# Side-chain changes in a nanobody against an Edaphocola DUF7674 protein

The largely helical site on this DUF7674 family protein from Edaphocola posed a mixed chemical problem: covering aromatic and aliphatic side chains while accommodating the polar groups among them. All structures and outcomes here were computed, not measured.

Target sequence: MIHKNEAAIAIIDIMPEAEQDIQTALNKGAFAVVQLFTQKIKQLVADERLAMAEQAMKIMDKIYGQGDHLLKLAVEHTFIFSLRSIAARTKNPCFWGCVPMGLYTAYIHQIYRSNI

Starting nanobody: QVQLVESGGGSVQAGGSLRLSCVASGDTSSIFLYGWFRQAPGKEREGVAALIRSDGSTYYADSVKGRFTVSLDNAKNTVYLQMNSLKPEDTALYYCAALSRPSPGPLTPDDFDYWGQGTQVTVSA

Here is the predicted structure of the unmutated complex.
Amino acid sequence: MIHKNEAAIAIIDIMPEAEQDIQTALNKGAFAVVQLFTQKIKQLVADERLAMAEQAMKIMDKIYGQGDHLLKLAVEHTFIFSLRSIAARTKNPCFWGCVPMGLYTAYIHQIYRSNI
Amino acid sequence: QVQLVESGGGSVQAGGSLRLSCVASGDTSSIFLYGWFRQAPGKEREGVAALIRSDGSTYYADSVKGRFTVSLDNAKNTVYLQMNSLKPEDTALYYCAALSRPSPGPLTPDDFDYWGQGTQVTVSA
């Protein structure tokens, strides 16, 4: 099980240029960390950097799968909830194929809570 | 490619039970989710039940909750729909469907990649 500190380390490892921003968000809590990471992923998609976005989404998938309760809620309420708007930042039809299975499964759960 | 073949349909009196089967073949490891749909004459195809292959989670339309159960036998690549306490309103052609390509949704019939031929269920009063 990982907590917000380990999540921040994992994000900084793949995005070292974001270290100061991640440290500031960490002081505010797990939601702020995940929200910032979500915005970074959205920007990567908008910039058509899908290979890097896929790598970042794999880290988000790890944070979701191995995270404590607050990290899981943060991922659901920020990243999963925003996934359609993130996808809309690109016209590349391959975006959805880049979404890791754990995150896609969580997305499907949210859709099915509203029934078919 | 995935192929789906339904069986187990038939006629039954109200209050009765039926068990539908759907055998999947081909690239079954690529399937994210199995769905059961039904279509009554003159109506649109509607979702009945769904099962997520990776974690076994199940979802049901409100009209069938508590009466229908979807399950998966991974060893046989077979999805079942156990239908209990059947009502005349359940009369329809029942389809098995599979989703293997991620879709933004909402998850409607148009989002599913593979379909079976359908099996008829008729419930008499």
């Amino acid at each position: 099980m990982i907590h917000k500190n380990e999540a921040a380390i994992a994000i900084i490892d793949i995005m070292p240029e974001a270290e100061q921003d991640i440290q500031t968000a960490l002081n505010k809590g797990a939601f702020a960390v995940v929200q910032l990471f979500t915005q970074k992923i959205k920007q990567l998609v908008a910039d058509e950097r899908l290979a890097m976005a896929e790598q970042a989404m794999k880290i988000m998938d790890k944070i979701y799968g191995q995270g404590d309760h607050l990290l899981k809620l943060a991922v659901e309420h920020t990243f999963i909830f925003s996934l359609r708007s993130i996808a809309a930042r690109t016209k590349n039809p391959c975006f959805w194929g880049c979404v890791p299975m754990g995150l896609y499964t969580a997305y499907i759960h949210q859709i099915y809570r509203s029934n078919i | 490619q995935v192929q789906l073949v339904e069986s187990g349909g038939g006629s039954v009196q109200a209050g009765g039970s039926l068990r539908l089967s759907c055998v999947a073949s081909g690239d079954t490891s690529s399937i994210f989710l199995y769905g059961w749909f039904r279509q009554a004459p003159g109506k649109e195809r509607e979702g009945v039940a769904a099962l997520i292959r990776s974690d076994g989670s199940t979802y049901y339309a409100d009209s069938v909750k508590g009466r229908f159960t979807v399950s998966l036998d991974n060893a046989k690549n077979t999805v079942y729909l156990q239908m209990n306490s059947l009502k005349p309103e359940d009369t329809a052609l029942y389809y098995c469907a599979a989703l293997s390509r991620p879709s933004p949704g909402p998850l409607t019939p148009d989002d599913f990649d593979y379909w079976g031929q359908g099996t008829q269920v008729t419930v008499s009063a």

Numbering runs sequentially along each chain, without an antibody scheme. Initially, binder CDR1 met target Met101, Tyr104 and Tyr112, CDR2 covered the target helix from Thr105 to Tyr112, and CDR3 extended to target Arg84 and Trp96. Every change was made in the binder, on the best design so far (the incumbent).

## Ile52Arg/Gly105Arg

Ile52Arg/Gly105Arg scored far below the starting design. In CDR2, Ile52 had rested against target Thr105, Ile108 and His109, while the backbone of CDR3 Gly105 hydrogen-bonded to target Arg84. The variant could not be placed reliably; charge burial or repulsion from Arg84 may have contributed.

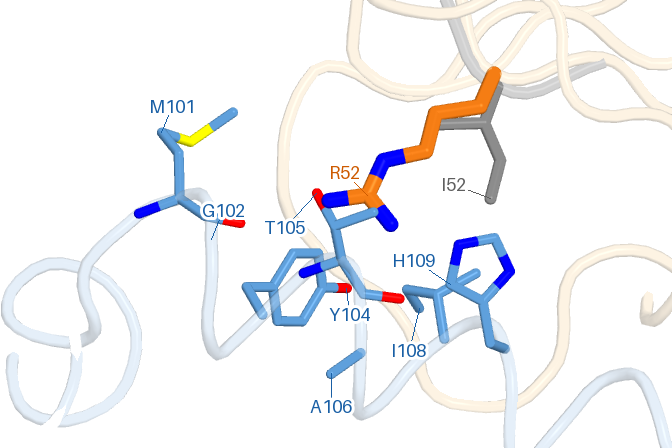
Ile52Arg is overlaid on the earlier pose near target Thr105, Ile108 and His109, with the old side chain gray, the new orange and target residues blue. The close-ups each come from a single predicted structure, whose polar contacts are dashed; the text follows the consensus of the predictions, so the two can differ.

## Ser57Tyr/Leu99Phe

Ser57Tyr/Leu99Phe was expected to reduce affinity. CDR2 Ser57 had only grazed target His109, as CDR3 Leu99 had target Tyr104. Aromatic rings may have crowded these margins, but the new pose was uncertain and neither change was isolated.

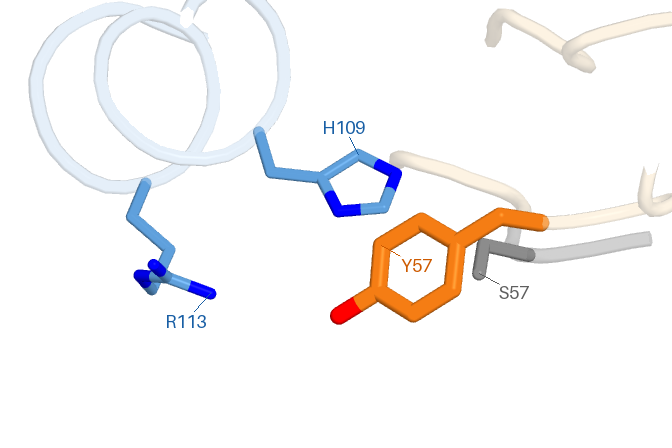
Ser57Tyr is shown with target His109 and Arg113.

## Ile52Pro

Ile52Pro underperformed in silico. No dependable pose emerged, but proline probably could not reproduce isoleucine's fit against target Thr105, Ile108 and His109, and may have distorted CDR2.

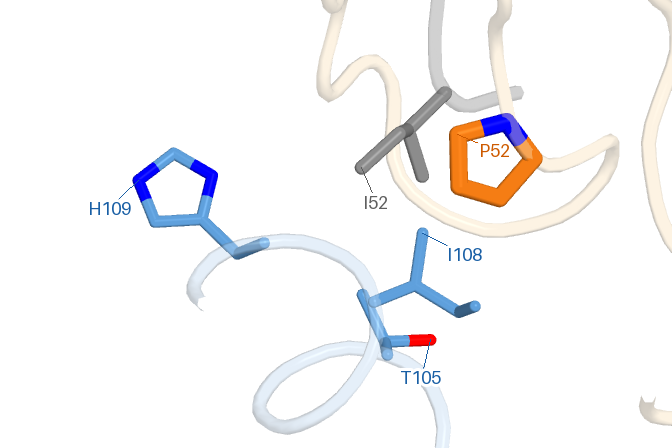
Ile52Pro appears beside target Thr105, Ile108 and His109.

## Ser103Val

Ser103Val was expected to be a weaker binder. CDR3 Ser103 had formed a backbone hydrogen bond with target Tyr104. A branched side chain might disfavor the loop shape supporting that bond, although the variant's placement was unresolved.

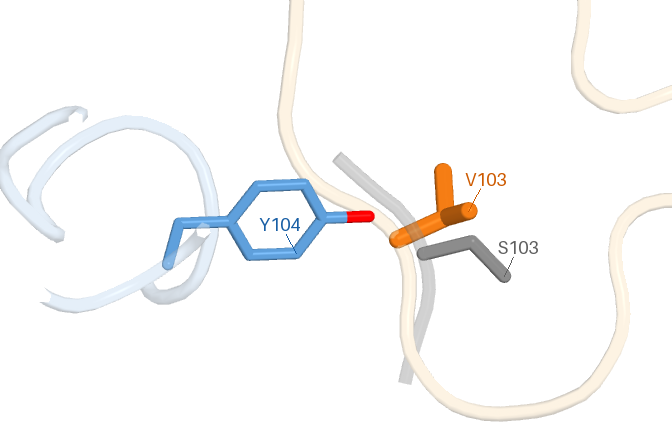
Ser103Val is drawn with target Tyr104.

## Ser54Gly/Ser57Leu

Ser54Gly/Ser57Leu scored below the incumbent. These CDR2 serines had lightly brushed target Thr105 and His109, respectively. Such marginal contacts did not explain the loss, and no trustworthy pose was available for comparison.

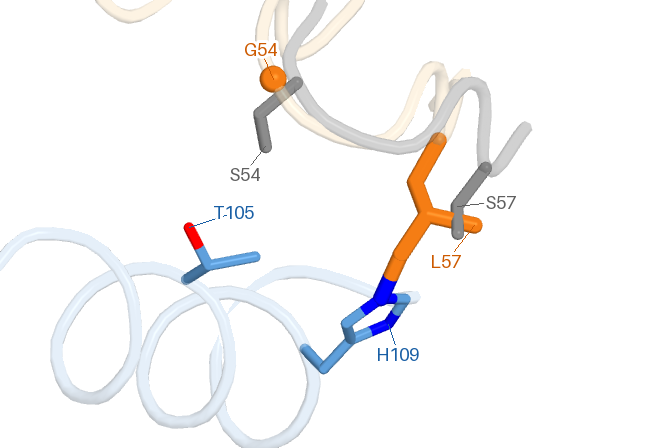
Ser54Gly/Ser57Leu is shown near target Thr105 and His109.

## Ile52Asp

Ile52Asp was expected to reduce affinity sharply. Its contacts could not be assigned, but a short, charged side chain was plausibly a poor substitute for the hydrocarbon covering target Thr105, Ile108 and His109, since carboxylates are costly to remove from water.

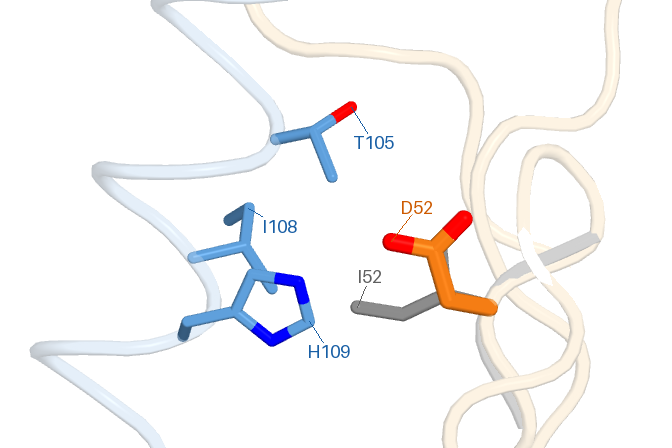
Ile52Asp is overlaid on the earlier pose beside target Thr105, Ile108 and His109.

## Asp55Gly

With Asp55Gly, the design underperformed in silico. Glycine removed the CDR2 carboxylate at a position that had hydrogen-bonded to target His109. Losing that bond or loosening the loop could account for the result, though the pose was indeterminate.

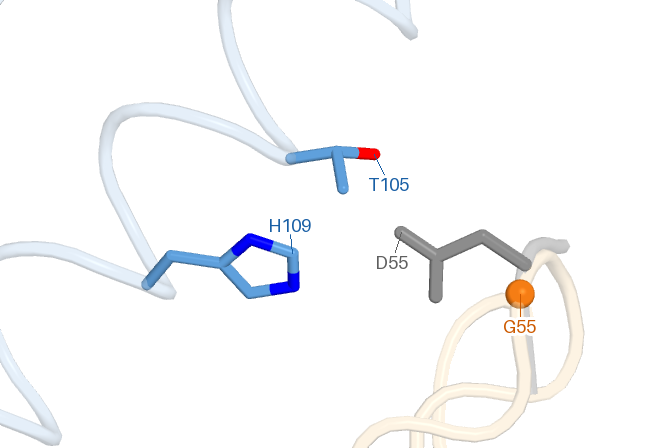
Asp55Gly appears with target Thr105 and His109.

## Ala50Ser/Ile52Met

Ala50Ser/Ile52Met scored below the starting design, still the incumbent. Serine added polarity where CDR2 Ala50 had met target Tyr112, and flexible methionine replaced the branched isoleucine beside target Ile108. Either might have impaired packing, but the complex was not reliably modelled.

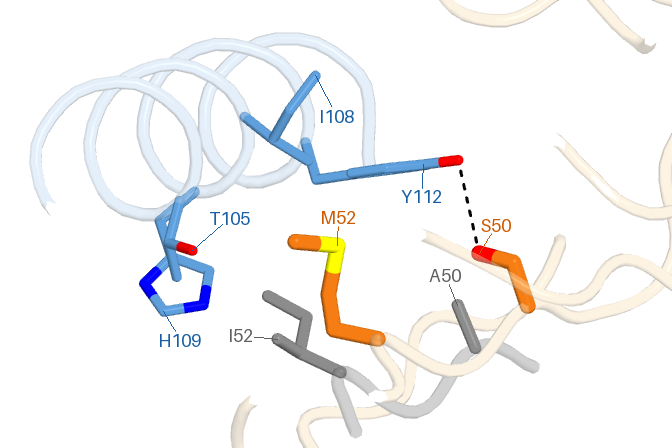
Ala50Ser/Ile52Met is drawn with target Thr105, Ile108, His109 and Tyr112.

## Pro102Lys

Pro102Lys was expected to enhance affinity greatly and was carried forward. CDR3 Pro102 had lain against target Trp96 and Tyr104. Lysine kept those contacts, reached target Val99 and Met101, and hydrogen-bonded to the Val99 backbone. Its long hydrocarbon stem apparently suited the aromatic rings while delivering an amine to the target loop. This evidently outweighed losing the contact of binder Ile52 with target Ile108 and the bond from binder Gly105 to target Arg84.

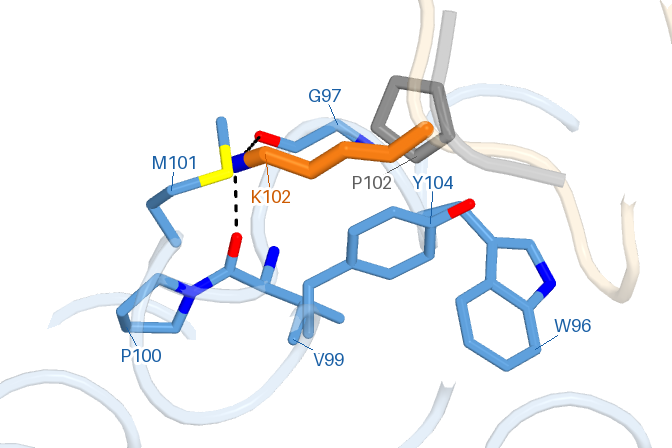
Pro102Lys is shown among target Trp96, Val99, Met101 and Tyr104.

## Lys102Ile

Lys102Ile scored far below the new incumbent. Isoleucine offered hydrocarbon for target Trp96 and Tyr104, but neither lysine's reach nor an amine for the target Val99 backbone. Although the pose was uncertain, hydrophobicity alone seemed insufficient here.

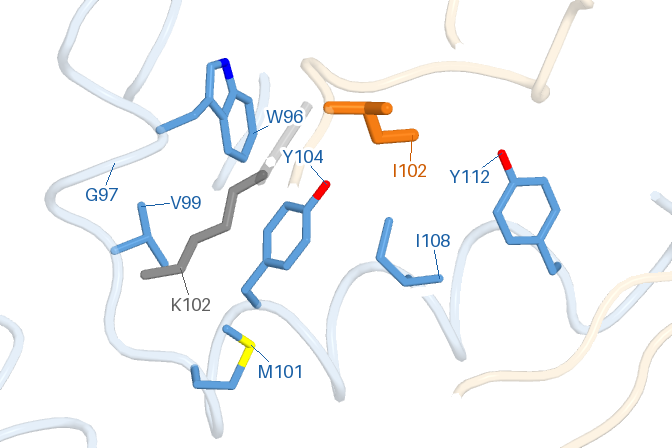
Lys102Ile appears among target Trp96, Val99, Met101 and Tyr104.

## Phe32Leu

Phe32Leu outperformed the incumbent in silico and was kept alongside Pro102Lys. In the incumbent, CDR1 Phe32 had contacted target Met101, Tyr104, Thr105 and Ile108; leucine retained only Met101 and Tyr104. However, binder Ile52 gained contact with target Ile108 and His109, and binder Ser54 hydrogen-bonded to target Thr105, while binder Lys102 left target Met101. The smaller side chain may have let CDR2 settle against the helix.

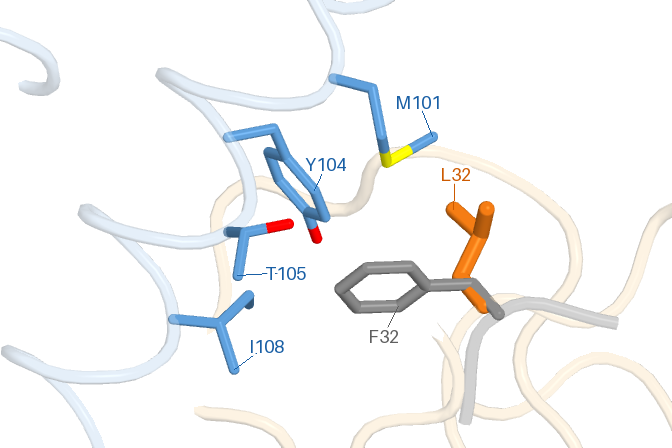
Phe32Leu is shown with target Met101, Tyr104, Thr105 and Ile108.

## Pro106Leu

Pro106Leu was expected to give a weaker binder. CDR3 Pro106 had skimmed target Ile111, and leucine made only glancing contact with target Arg84, Ile111 and Asn115. Proline's rigidity was perhaps lost without useful packing in return.

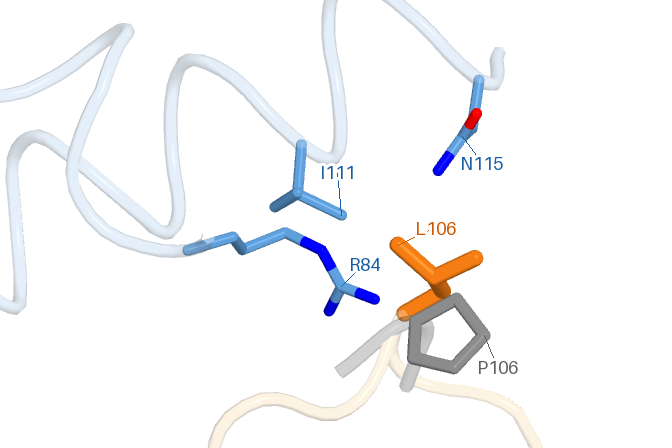
Pro106Leu is drawn near target Arg84, Ile111 and Asn115.

## Tyr59Phe/Ser103Gly

Tyr59Phe/Ser103Gly scored above the incumbent and replaced it. In CDR2, Phe59 preserved the ring contacts with target His109 and Tyr112 but gave up tyrosine's hydrogen bond to His109, which now bonded to binder Ser57. Binder Gly103 maintained the backbone bond to target Tyr104.

Target Thr105 gained contact with binder Ile52 and lost its bond to binder Ser54, while binder Leu107 left target Ile108. The two removed hydroxyls thus appeared dispensable, but neither change could be credited alone.

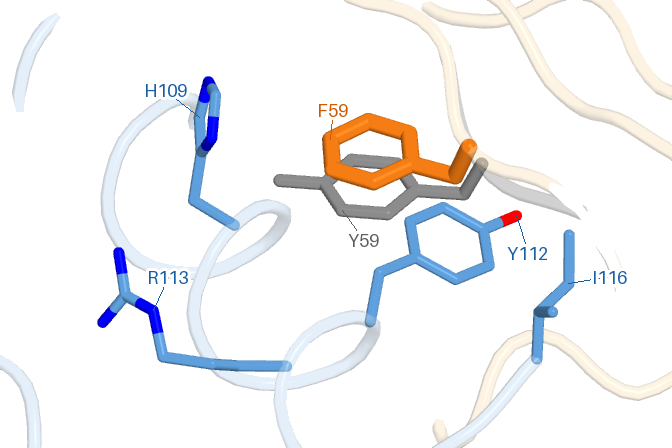
Tyr59Phe appears beside target His109, Tyr112, Arg113 and Ile116.

## Gly103Tyr

Gly103Tyr underperformed severely in silico. Tyrosine found no stable target partner, the backbone bond to target Tyr104 disappeared, and the binder shifted. Its Lys102 lost target Trp96, Val99 and Tyr104. New contacts, from binder Arg101 to target Met101 and binder Pro104 to target Gly97 and Tyr104, apparently could not compensate. The earlier loop arrangement probably required a small residue here.

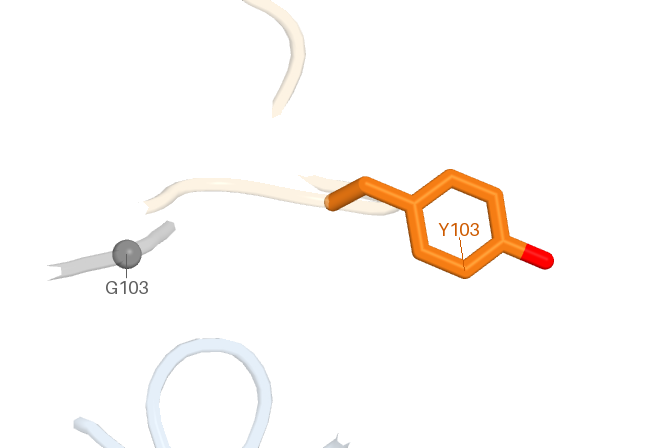
Gly103Tyr is shown with the old binder laid onto the new pose.

## Ser57Gly/Lys102Ser

Ser57Gly/Lys102Ser was expected to be a much weaker binder. It replaced the serine bonded to target His109 and the lysine that spanned target Trp96 and Tyr104 to reach Val99. Placement was unreliable. The Lys102Ile result suggested that losing lysine mattered, though Ser57Gly may have contributed.

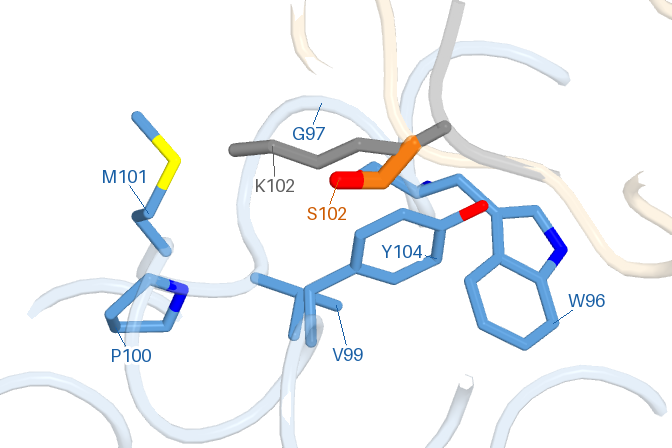
Lys102Ser is drawn among target Trp96, Val99, Met101 and Tyr104.

## Phe59Trp/Leu107Arg

Phe59Trp/Leu107Arg scored about level with the incumbent and was not adopted. Tryptophan kept target Tyr112 but lost His109. In CDR3, arginine retained target Ile111 and exchanged Tyr112 for Arg84, bringing like charges together. Binder Ser54 and the Gly105 backbone gained hydrogen bonds to target Thr105 and Tyr104, respectively; binder Pro106 met target Ile108, while binder Ile52 left Thr105. Gains and losses may have cancelled.

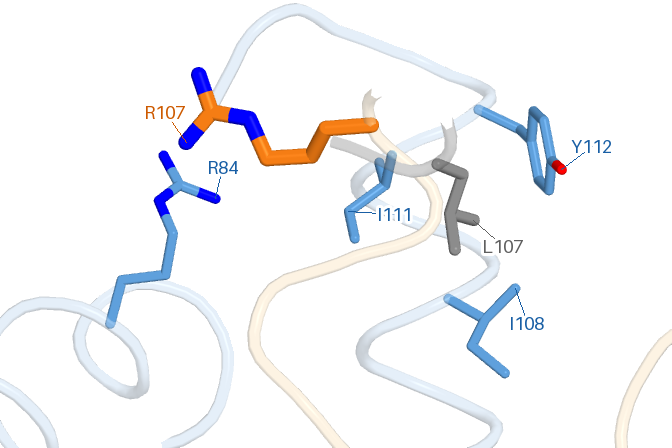
Leu107Arg appears with target Arg84, Ile108, Ile111 and Tyr112.

## Phe32Leu/Tyr59Phe/Pro102Lys/Ser103Gly

The best design overall carried these four changes, scored far above the start and had a confidently predicted interface.

Final nanobody: QVQLVESGGGSVQAGGSLRLSCVASGDTSSILLYGWFRQAPGKEREGVAALIRSDGSTFYADSVKGRFTVSLDNAKNTVYLQMNSLKPEDTALYYCAALSRKGPGPLTPDDFDYWGQGTQVTVSA

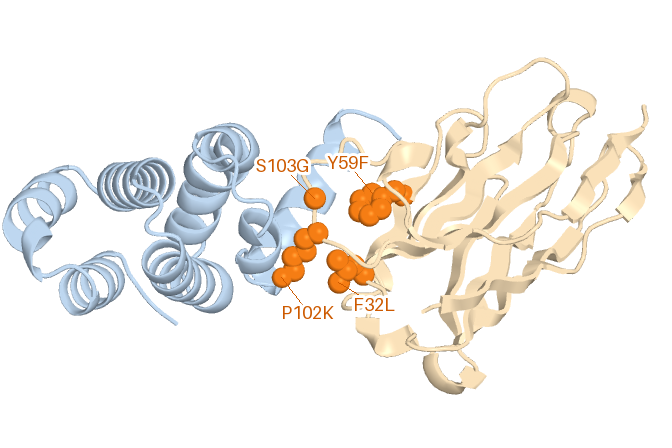
The final complex is shown with the target pale blue, the binder pale orange and the changed side chains as orange spheres.

The predictions most clearly favored lysine at binder position 102, long enough to cross target Trp96 and Tyr104 and donate a hydrogen bond to the Val99 backbone. Beside it, they favored a small residue at 103, with backbone bonds from binder Gly103 to target Tyr104 and from binder Pro104 to target Arg84 and Tyr107.

Along the target helix, the favored binder surface was mostly nonpolar: leucine at 32 against Met101 and Tyr104, isoleucine at 52 against Thr105, Ile108 and His109, and an aromatic ring at 59 against Tyr112. Binder Leu33, Ala50 and Leu107 also surrounded that tyrosine, while binder Asp55 and Ser57 supplied polar partners for target His109.

The predictions disfavored charge or proline at binder position 52, glycine at 55, shorter replacements for Lys102, bulk at 103 and leucine at 106. Larger residues at 57 also looked unfavorable, although they were examined only alongside other changes.